# Fitting a minibinder to a ketosteroid isomerase-related protein

The surface we followed was a patch where a helix, some strands and several loops meet, with oily side chains in the middle and charged ones around the rim. It belongs to our target, a ketosteroid isomerase-related protein from Phaeobacter piscinae. None of these binders was made or tested; every structure and outcome was computed.

The target sequence: MQITTHMPAAHTALIGDLYAAVDALNAQAVAGFLTDDVTFRLGNFDAITGRKAVEDANASFFTTIRAMGHTITGIWTSGDAIFCEGEVHYTRKDQSEHKVPFATRLGLRDDKIATYNVYADISGL

The starting minibinder, 87 residues long: QEFSESFLELIDEFEEVLEEAESKGYSLSRIKKLFGGDEDFGDQLEKALAKIKEVKESGEFSKSEKFAFQIAIAILISRIRRILKSQ

Folding the sequences together gives this model.
Amino acid sequence: MQITTHMPAAHTALIGDLYAAVDALNAQAVAGFLTDDVTFRLGNFDAITGRKAVEDANASFFTTIRAMGHTITGIWTSGDAIFCEGEVHYTRKDQSEHKVPFATRLGLRDDKIATYNVYADISGL
Amino acid sequence: QEFSESFLELIDEFEEVLEEAESKGYSLSRIKKLFGGDEDFGDQLEKALAKIKEVKESGEFSKSEKFAFQIAIAILISRIRRILKSQ
């Protein structure tokens, strides 16, 4: 995981820690950032609710790739809302590579993620 | 159980890409052999086909299973399309 912006923004440490867990393909660690009633959405897939459901869904997705790495080029905050953007680089199981832009909107409650919307098109993966 | 329009469209797209592959000479067995490397692509393809049949007959899905299935199908579509484009 790389953060290439030098603009100060609230919650940069949270974003760094979250994406370090994501890039480690560690669904349990990612779930540790979430509220019990988190709502998660990826692209056009149906949203899911619940920390355990999100952990299981992420774990299943992580088994389909060899690696991923996020480069975060912008972070913006307004109150409890965080928006970040960048690119995600996937290594497929056959070791070929695929890179897409992404944006993520997080909604915080009590310093945990209650809303986790990922805007990325993984249909080429 | 009622499935979203986007879920049903993904299932239709998967079936369409398999039909396109067959029309171009890529049978299911040939597709499975092309991706026999580090990943169990053939198993994932067979599991997806079996799950589609099960869902069409019974309709039961947990939300986390449905989400994981949608991702698996999207990735299978992508991988098959890459085969079709590489000819």

The binder laid its fourth helix across the target's Phe40, Leu42, Phe45, Ile48 and Phe61, while Ser4 and Ser6, near the binder's N-terminus, hydrogen-bonded to the target's Asp46. In each trial, a script made substitutions in the parent, meaning the best binder so far.

## 1. Glutamine 70 to asparagine

Changing glutamine 70 to asparagine seemed, in the prediction, to hurt binding. Gln70, on helix 4, had rested against the target's Phe45, and the variant could not be placed reliably on the target. Asparagine keeps the amide but is one carbon shorter, so reach may have mattered. We kept the parent.

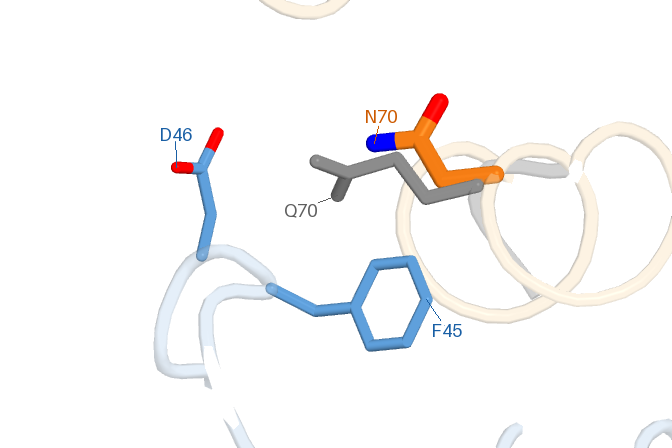
Glutamine 70 to asparagine beside the target's Phe45 and Asp46, with the old side chain gray, the new one orange and target residues blue. Each close-up shows one of several predicted models, with close polar atoms joined by dashes; the discussion ignores those that don't recur across predictions.

## 2. Alanine 68 to glutamine

Against the parent, alanine 68 to glutamine likely tied on predicted binding. Ala68, on helix 4, only grazed the target's Ser60. Glutamine lay against the target's Ala57 and Ser60 and hydrogen-bonded to the backbone of Asp56, while the binder's Gln70 gained a backbone bond to the target's Asp46. Extra contacts brought no clear benefit, and the parent stayed.

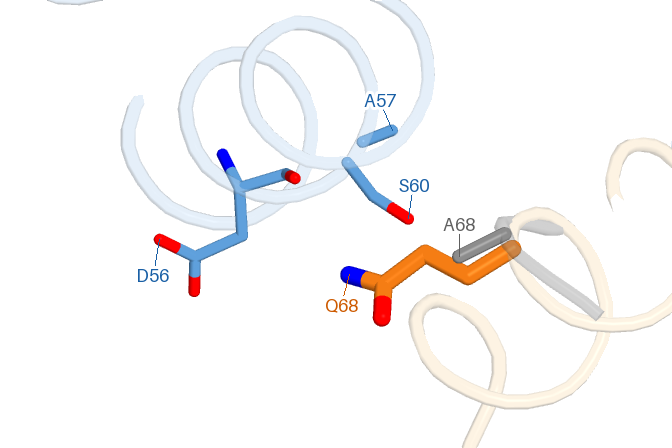
Alanine 68 to glutamine, with the target's Asp56, Ala57 and Ser60.

## 3. Isoleucine 75 to methionine, arginine 82 to tryptophan

With isoleucine 75 to methionine and arginine 82 to tryptophan, one would have expected weaker binding. Both sat on helix 4. Ile75 had nestled against the target's Phe61, Thr64 and Leu125, and Arg82 had formed a salt bridge to the target's Asp94, despite lying near its positive Arg92. The variant had no dependable placement. Either the altered hydrophobic shape or the missing charge could have been responsible, and we kept neither substitution.

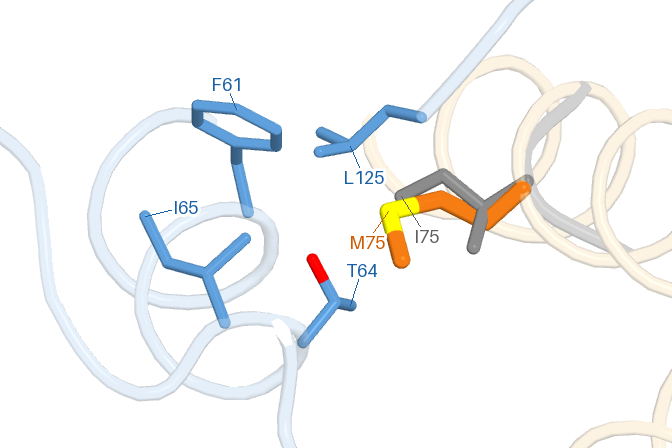
Isoleucine 75 to methionine, overlaid on the parent's pose, with the target's Phe61, Thr64, Ile65 and Leu125.

## 4. Serine 78 to asparagine

For serine 78 to asparagine, the computed verdict was a gain. Ser78, on helix 4, had hydrogen-bonded to the target's backbone at Ser123, Gly124 and Leu125. Asparagine gave up those bonds and simply leaned on Ser123. Farther along the helix, the binder's Lys63 picked up a bond to the target's Thr49 backbone and a contact with Ala53. Perhaps the larger side chain reseated the helix. This variant became the parent.

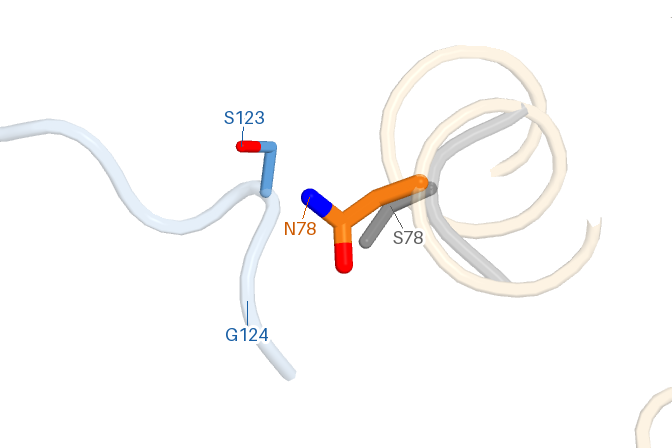
Serine 78 to asparagine, with the old binder overlaid on the new pose, near the target's Ser123 and Gly124.

## 5. Serine 4 to tyrosine

The model said serine 4 to tyrosine greatly weakened the interface. Ser4, in the N-terminal loop, had hydrogen-bonded to the target's Asp46; tyrosine made no lasting target contact, and the binder's Lys63 let go of the target's Thr49 and Ala53. Both side chains carry a hydroxyl, but the ring probably held it in the wrong place. The parent stayed.

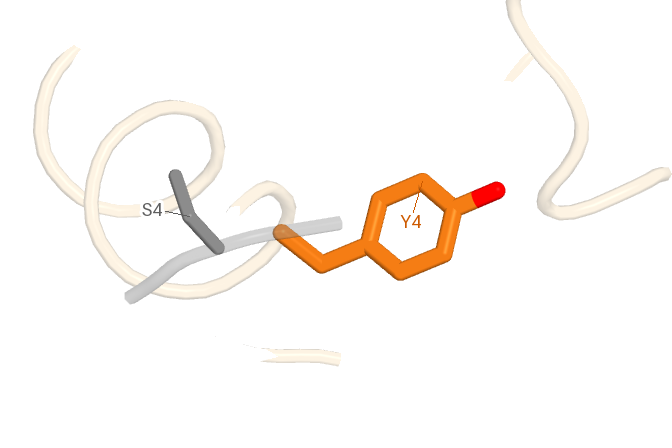
Serine 4 to tyrosine, with the old binder overlaid on the new pose and no target residue near enough to draw.

## 6. Lysine 51 to methionine

Lysine 51 to methionine appeared to help predicted binding. Neither residue at this helix 3 position kept in contact with the target, and the binder's Lys66 actually lost its salt bridge to the target's Asp46. The contacts did not explain the gain. We carried Met51 forward.

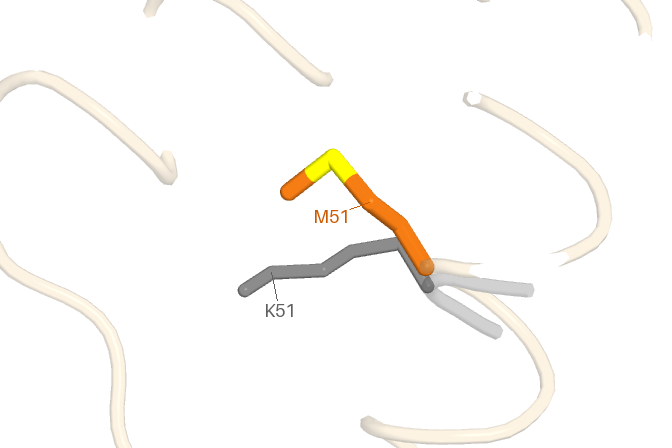
Lysine 51 to methionine, with no target residue near enough to draw.

## 7. Lysine 63 to glutamate, arginine 79 to glutamate

Together, lysine 63 to glutamate and arginine 79 to glutamate were predicted to lose badly to the parent. On helix 4, Lys63 had hydrogen-bonded to the target's Thr49 and touched Ala53, while Arg79 had bonded to the backbone of the target's Leu125, near Arg92. The variant's position on the target was uncertain. Glutamate cannot donate those hydrogen bonds, a plausible cause, though we could not separate the two charge reversals. Both were dropped.

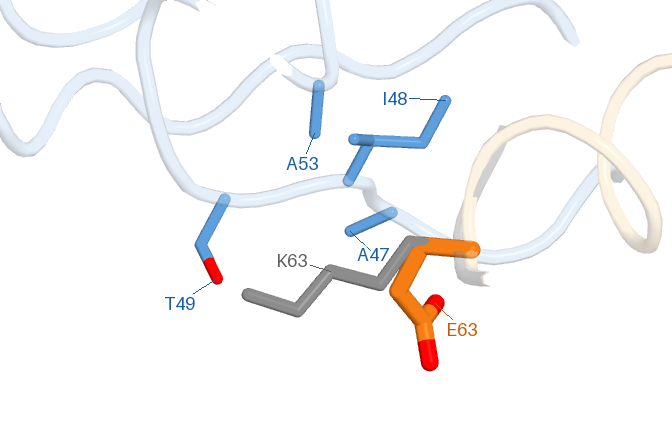
Lysine 63 to glutamate, overlaid on the parent's pose, with the target's Ala47, Ile48, Thr49 and Ala53.

## 8. Lysine 33 to glutamate, alanine 68 to isoleucine

One would have expected lysine 33 to glutamate with alanine 68 to isoleucine to bind about as tightly as the parent. Position 33, on helix 2, had no steady hold on the target either way. Where Ala68 had brushed the target's Ser60, isoleucine settled against Ser60 and Phe61. That was a reasonable hydrophobic match, but the pair brought no net gain and the parent stayed.

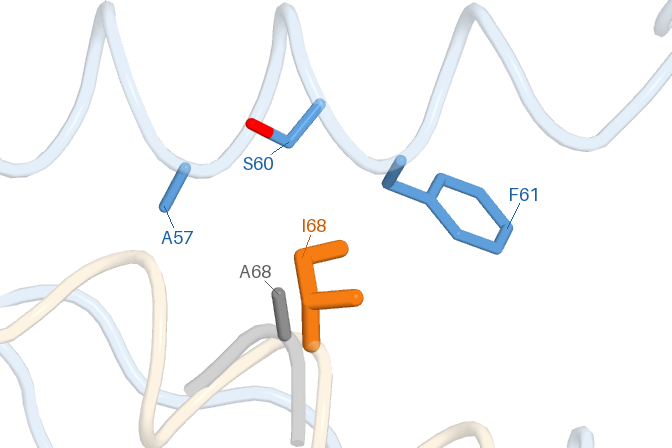
Alanine 68 to isoleucine, with the target's Ala57, Ser60 and Phe61.

## 9. Isoleucine 75 to alanine

For isoleucine 75 to alanine, the computed verdict was a large loss. In this parent, Ile75 lay against the target's Ser123 and Leu125, and alanine no longer reached them. The binder's Ile71 and Asn78 found new contacts, while its Lys63 and Ser64 lost some. Removing the hydrophobic bulk probably left a gap that this shifting could not make up for. We kept isoleucine.

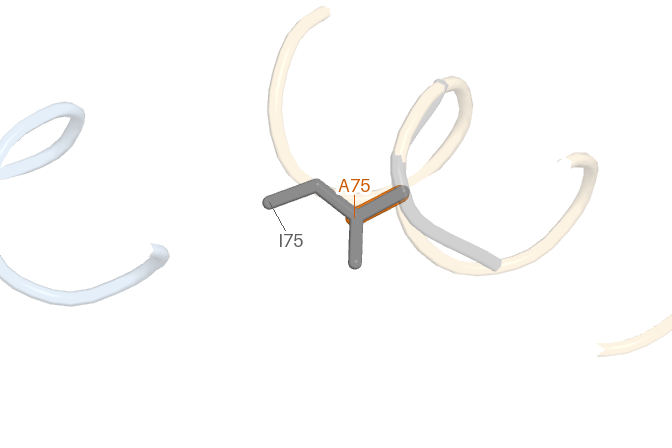
Isoleucine 75 to alanine, with the old binder overlaid on the new pose and no target residue near enough to draw.

## 10. Serine 64 to threonine

The model said serine 64 to threonine left the interface about as strong as before. The binder's Ser64, on helix 4, had touched the target's Asp56 and Ala57. Threonine kept Asp56 and hydrogen-bonded to the Ala53 backbone, while the binder's Lys63 lost its contacts with the target's Thr49 and Ala53. These changes may have offset each other. The parent stayed.

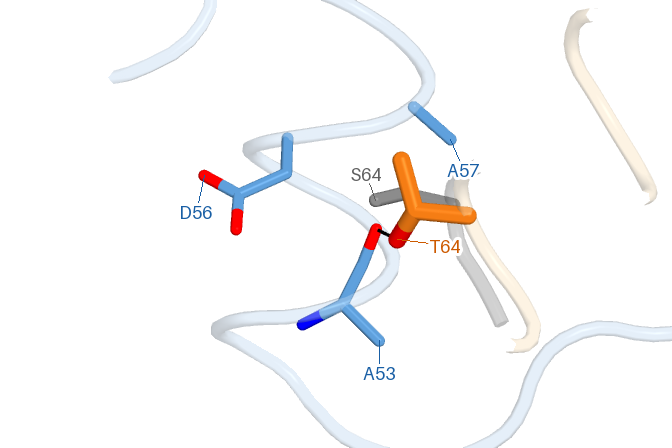
Serine 64 to threonine, with the target's Ala53, Asp56 and Ala57.

## 11. Phenylalanine 7 to leucine, alanine 74 to valine

Phenylalanine 7 to leucine with alanine 74 to valine seemed to hurt predicted binding severely. Phe7, on helix 1, had only skimmed the target's Asp46, and leucine lost even that. On helix 4, valine kept alanine's contact with the target's Phe45 and added Ser123, but the binder's Ile75 lost Ser123 and its Lys63 lost Thr49 and Ala53. Valine may have crowded the interface, or leucine may have unsettled the binder's fold. We kept neither.

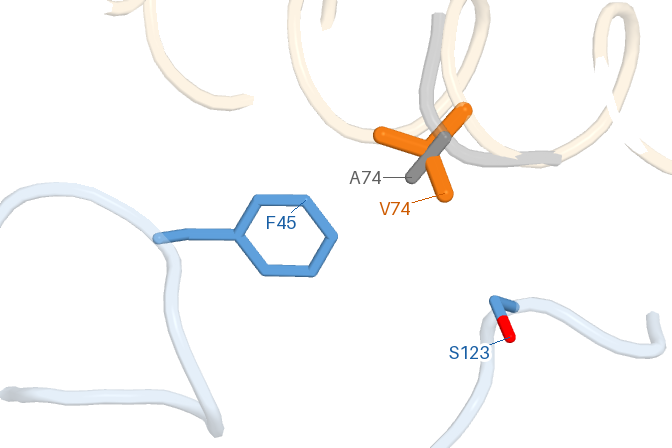
Alanine 74 to valine, with the target's Phe45 and Ser123.

## 12. Serine 4 to glutamine, serine 64 to glutamine

Against the parent, serine 4 to glutamine with serine 64 to glutamine likely lost by a wide margin on predicted binding. Ser4 had bonded to the target's Asp46, and Ser64 had sat against the target's Asp56 and Ala57. No trustworthy complex emerged for the variant. Glutamine may have been too long at either site, so we could not assign the blame. Both serines stayed.

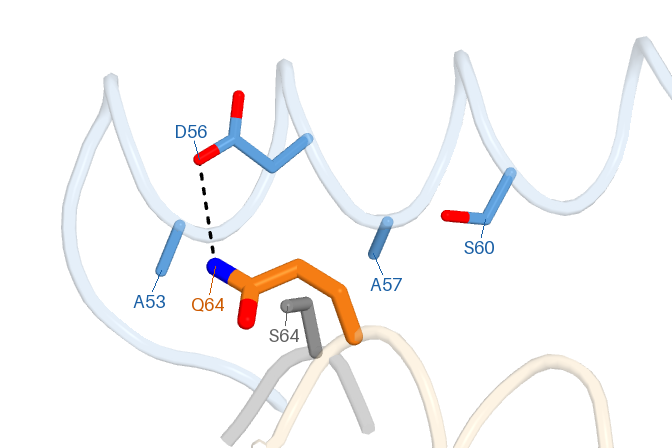
Serine 64 to glutamine, with the target's Ala53, Asp56, Ala57 and Ser60.

## 13. Alanine 68 to isoleucine, lysine 85 to alanine

With alanine 68 to isoleucine and lysine 85 to alanine, one would have expected essentially unchanged binding. Isoleucine again extended alanine's glancing contact to cover the target's Ser60 and Phe61. Position 85, at the end of helix 4, had no persistent target contact before or after. The added packing again came without a clear gain, and the parent stayed.

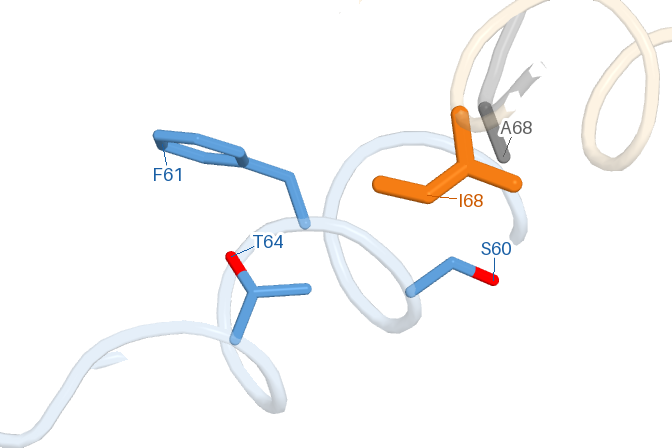
Alanine 68 to isoleucine, with the target's Ser60, Phe61 and Thr64.

## 14. Glutamine 70 to glutamate

For glutamine 70 to glutamate, the computed verdict was a loss. Gln70 had lain against the target's Phe45 and Asp46 and hydrogen-bonded to the Asp46 backbone. Glutamate kept Phe45 but lost the bond and put a negative charge beside Asp46. The binder's Lys66 regained its salt bridge to that aspartate, apparently without compensating. Taken with the asparagine result, this suggested that both length and a neutral amide mattered. Glutamine stayed.

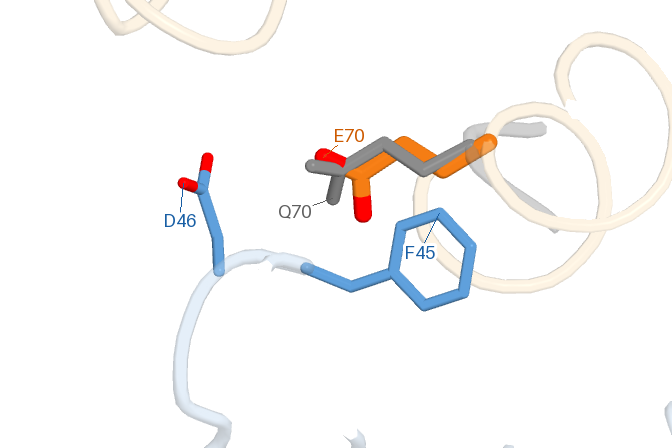
Glutamine 70 to glutamate, with the target's Phe45 and Asp46.

## 15. Serine 6 to glutamine

According to the model, serine 6 to glutamine left the strength of the interface intact. Ser6, on helix 1, had hydrogen-bonded to the target's Asp46. Glutamine instead lay against the target's Asn44 and bonded to its backbone, while the binder's Gln70 gained a hydrogen bond to Asp46. It looked like an even exchange of polar partners, and the parent stayed.

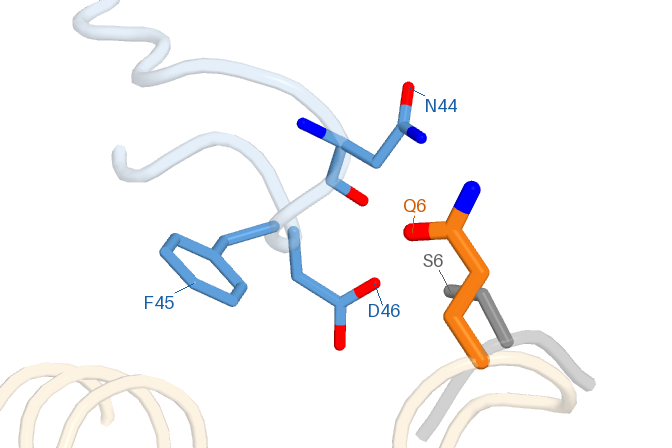
Serine 6 to glutamine, with the target's Asn44, Phe45 and Asp46.

## 16. Phenylalanine 67 to leucine, alanine 68 to isoleucine

Phenylalanine 67 to leucine with alanine 68 to isoleucine seemed to help predicted binding. Phe67, on helix 4, had covered the target's Phe40, Leu42, Phe45, Ile48 and Ala57. The smaller leucine gave up Leu42 and Ala57, while isoleucine spread beyond Ser60 to Ala57 and Phe61. The binder's Ser64 gained a bond to the target's Ala53 backbone, and its Lys63 traded Ala53 for Ile48.

Ile68 had accompanied two ties, so leucine probably contributed, perhaps by letting the helix settle more snugly. But leucine was never tried alone, and the gain may have needed both. We carried the pair forward.

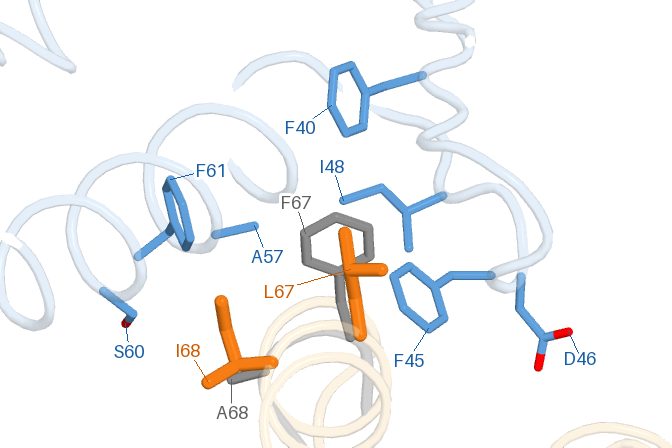
Phenylalanine 67 to leucine and alanine 68 to isoleucine, with the target's Phe40, Phe45, Ile48, Ala57, Ser60 and Phe61.

## 17. Glutamine 44 to asparagine

Glutamine 44 to asparagine likely drew level with the parent on predicted binding. The binder's Gln44, on helix 3, only just reached the target's Thr64, and the shorter asparagine fell away. So marginal a contact had probably contributed little. The parent stayed.

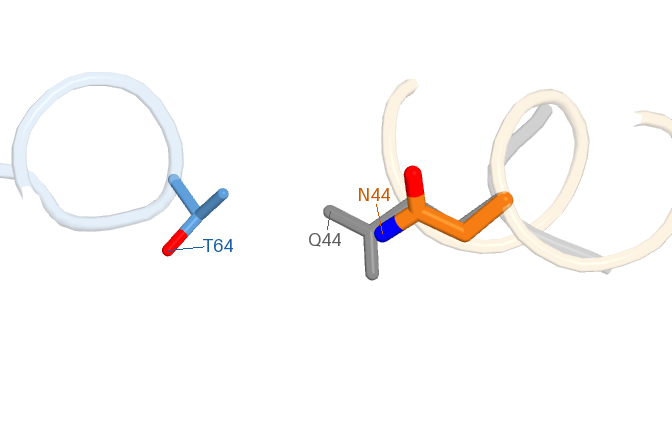
Glutamine 44 to asparagine, with the target's Thr64.

## 18. Serine 64 to threonine

One would have expected serine 64 to threonine to bind more weakly than this parent. Both residues bonded to the target's Ala53 backbone and touched Asp56 and Ala57, so the contacts did not explain the loss. The same substitution had tied earlier; perhaps, with Leu67 and Ile68 in place, there was less room for the extra methyl group. Serine stayed.

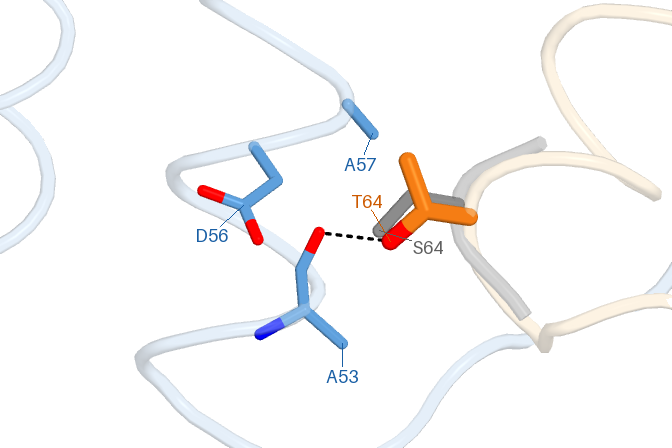
Serine 64 to threonine, with the target's Ala53, Asp56 and Ala57.

## What this target wanted

The best design came from trial 16 and carried Met51, Leu67, Ile68 and Asn78. It was predicted to bind far better than the start, with a confidently modelled interface.

Its sequence: QEFSESFLELIDEFEEVLEEAESKGYSLSRIKKLFGGDEDFGDQLEKALAMIKEVKESGEFSKSEKLIFQIAIAILINRIRRILKSQ

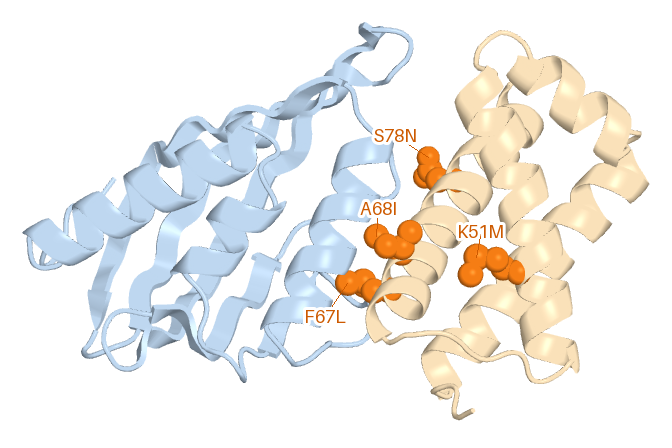
The final complex, with the target pale blue, the binder pale orange and side chains that differ from the start shown as orange spheres.

The predictions favored a hydrophobic face on the binder's helix 4. Leu67 covered the target's Phe40, Phe45 and Ile48, and Ile68 covered Ala57, Ser60 and Phe61. Ile71, never varied, met the target's Leu42, Phe45, Phe61 and Ile122. The binder's Ala74 sat against Phe45, and its Ile75 supplied bulk against Ser123 and Leu125.

Around that face, they favored polar side chains of particular sizes: a small serine at binder position 4 and a neutral glutamine at 70 for the target's Asp46, a serine at 64 against the target's helix, and asparagine at 78 beside its Ser123. The binder's Lys63 and Arg79 donated hydrogen bonds to the target's backbone. Methionine at binder position 51 was also favored, for reasons the contacts did not reveal.

The predictions argued against a bulky ring at binder position 4, a shorter or acidic side chain at 70, alanine at 75, reversing the charges at 63 and 79 together, and enlarging 64 once Leu67 and Ile68 were present. They favored a well-fitted helix, and added contacts alone were often not enough.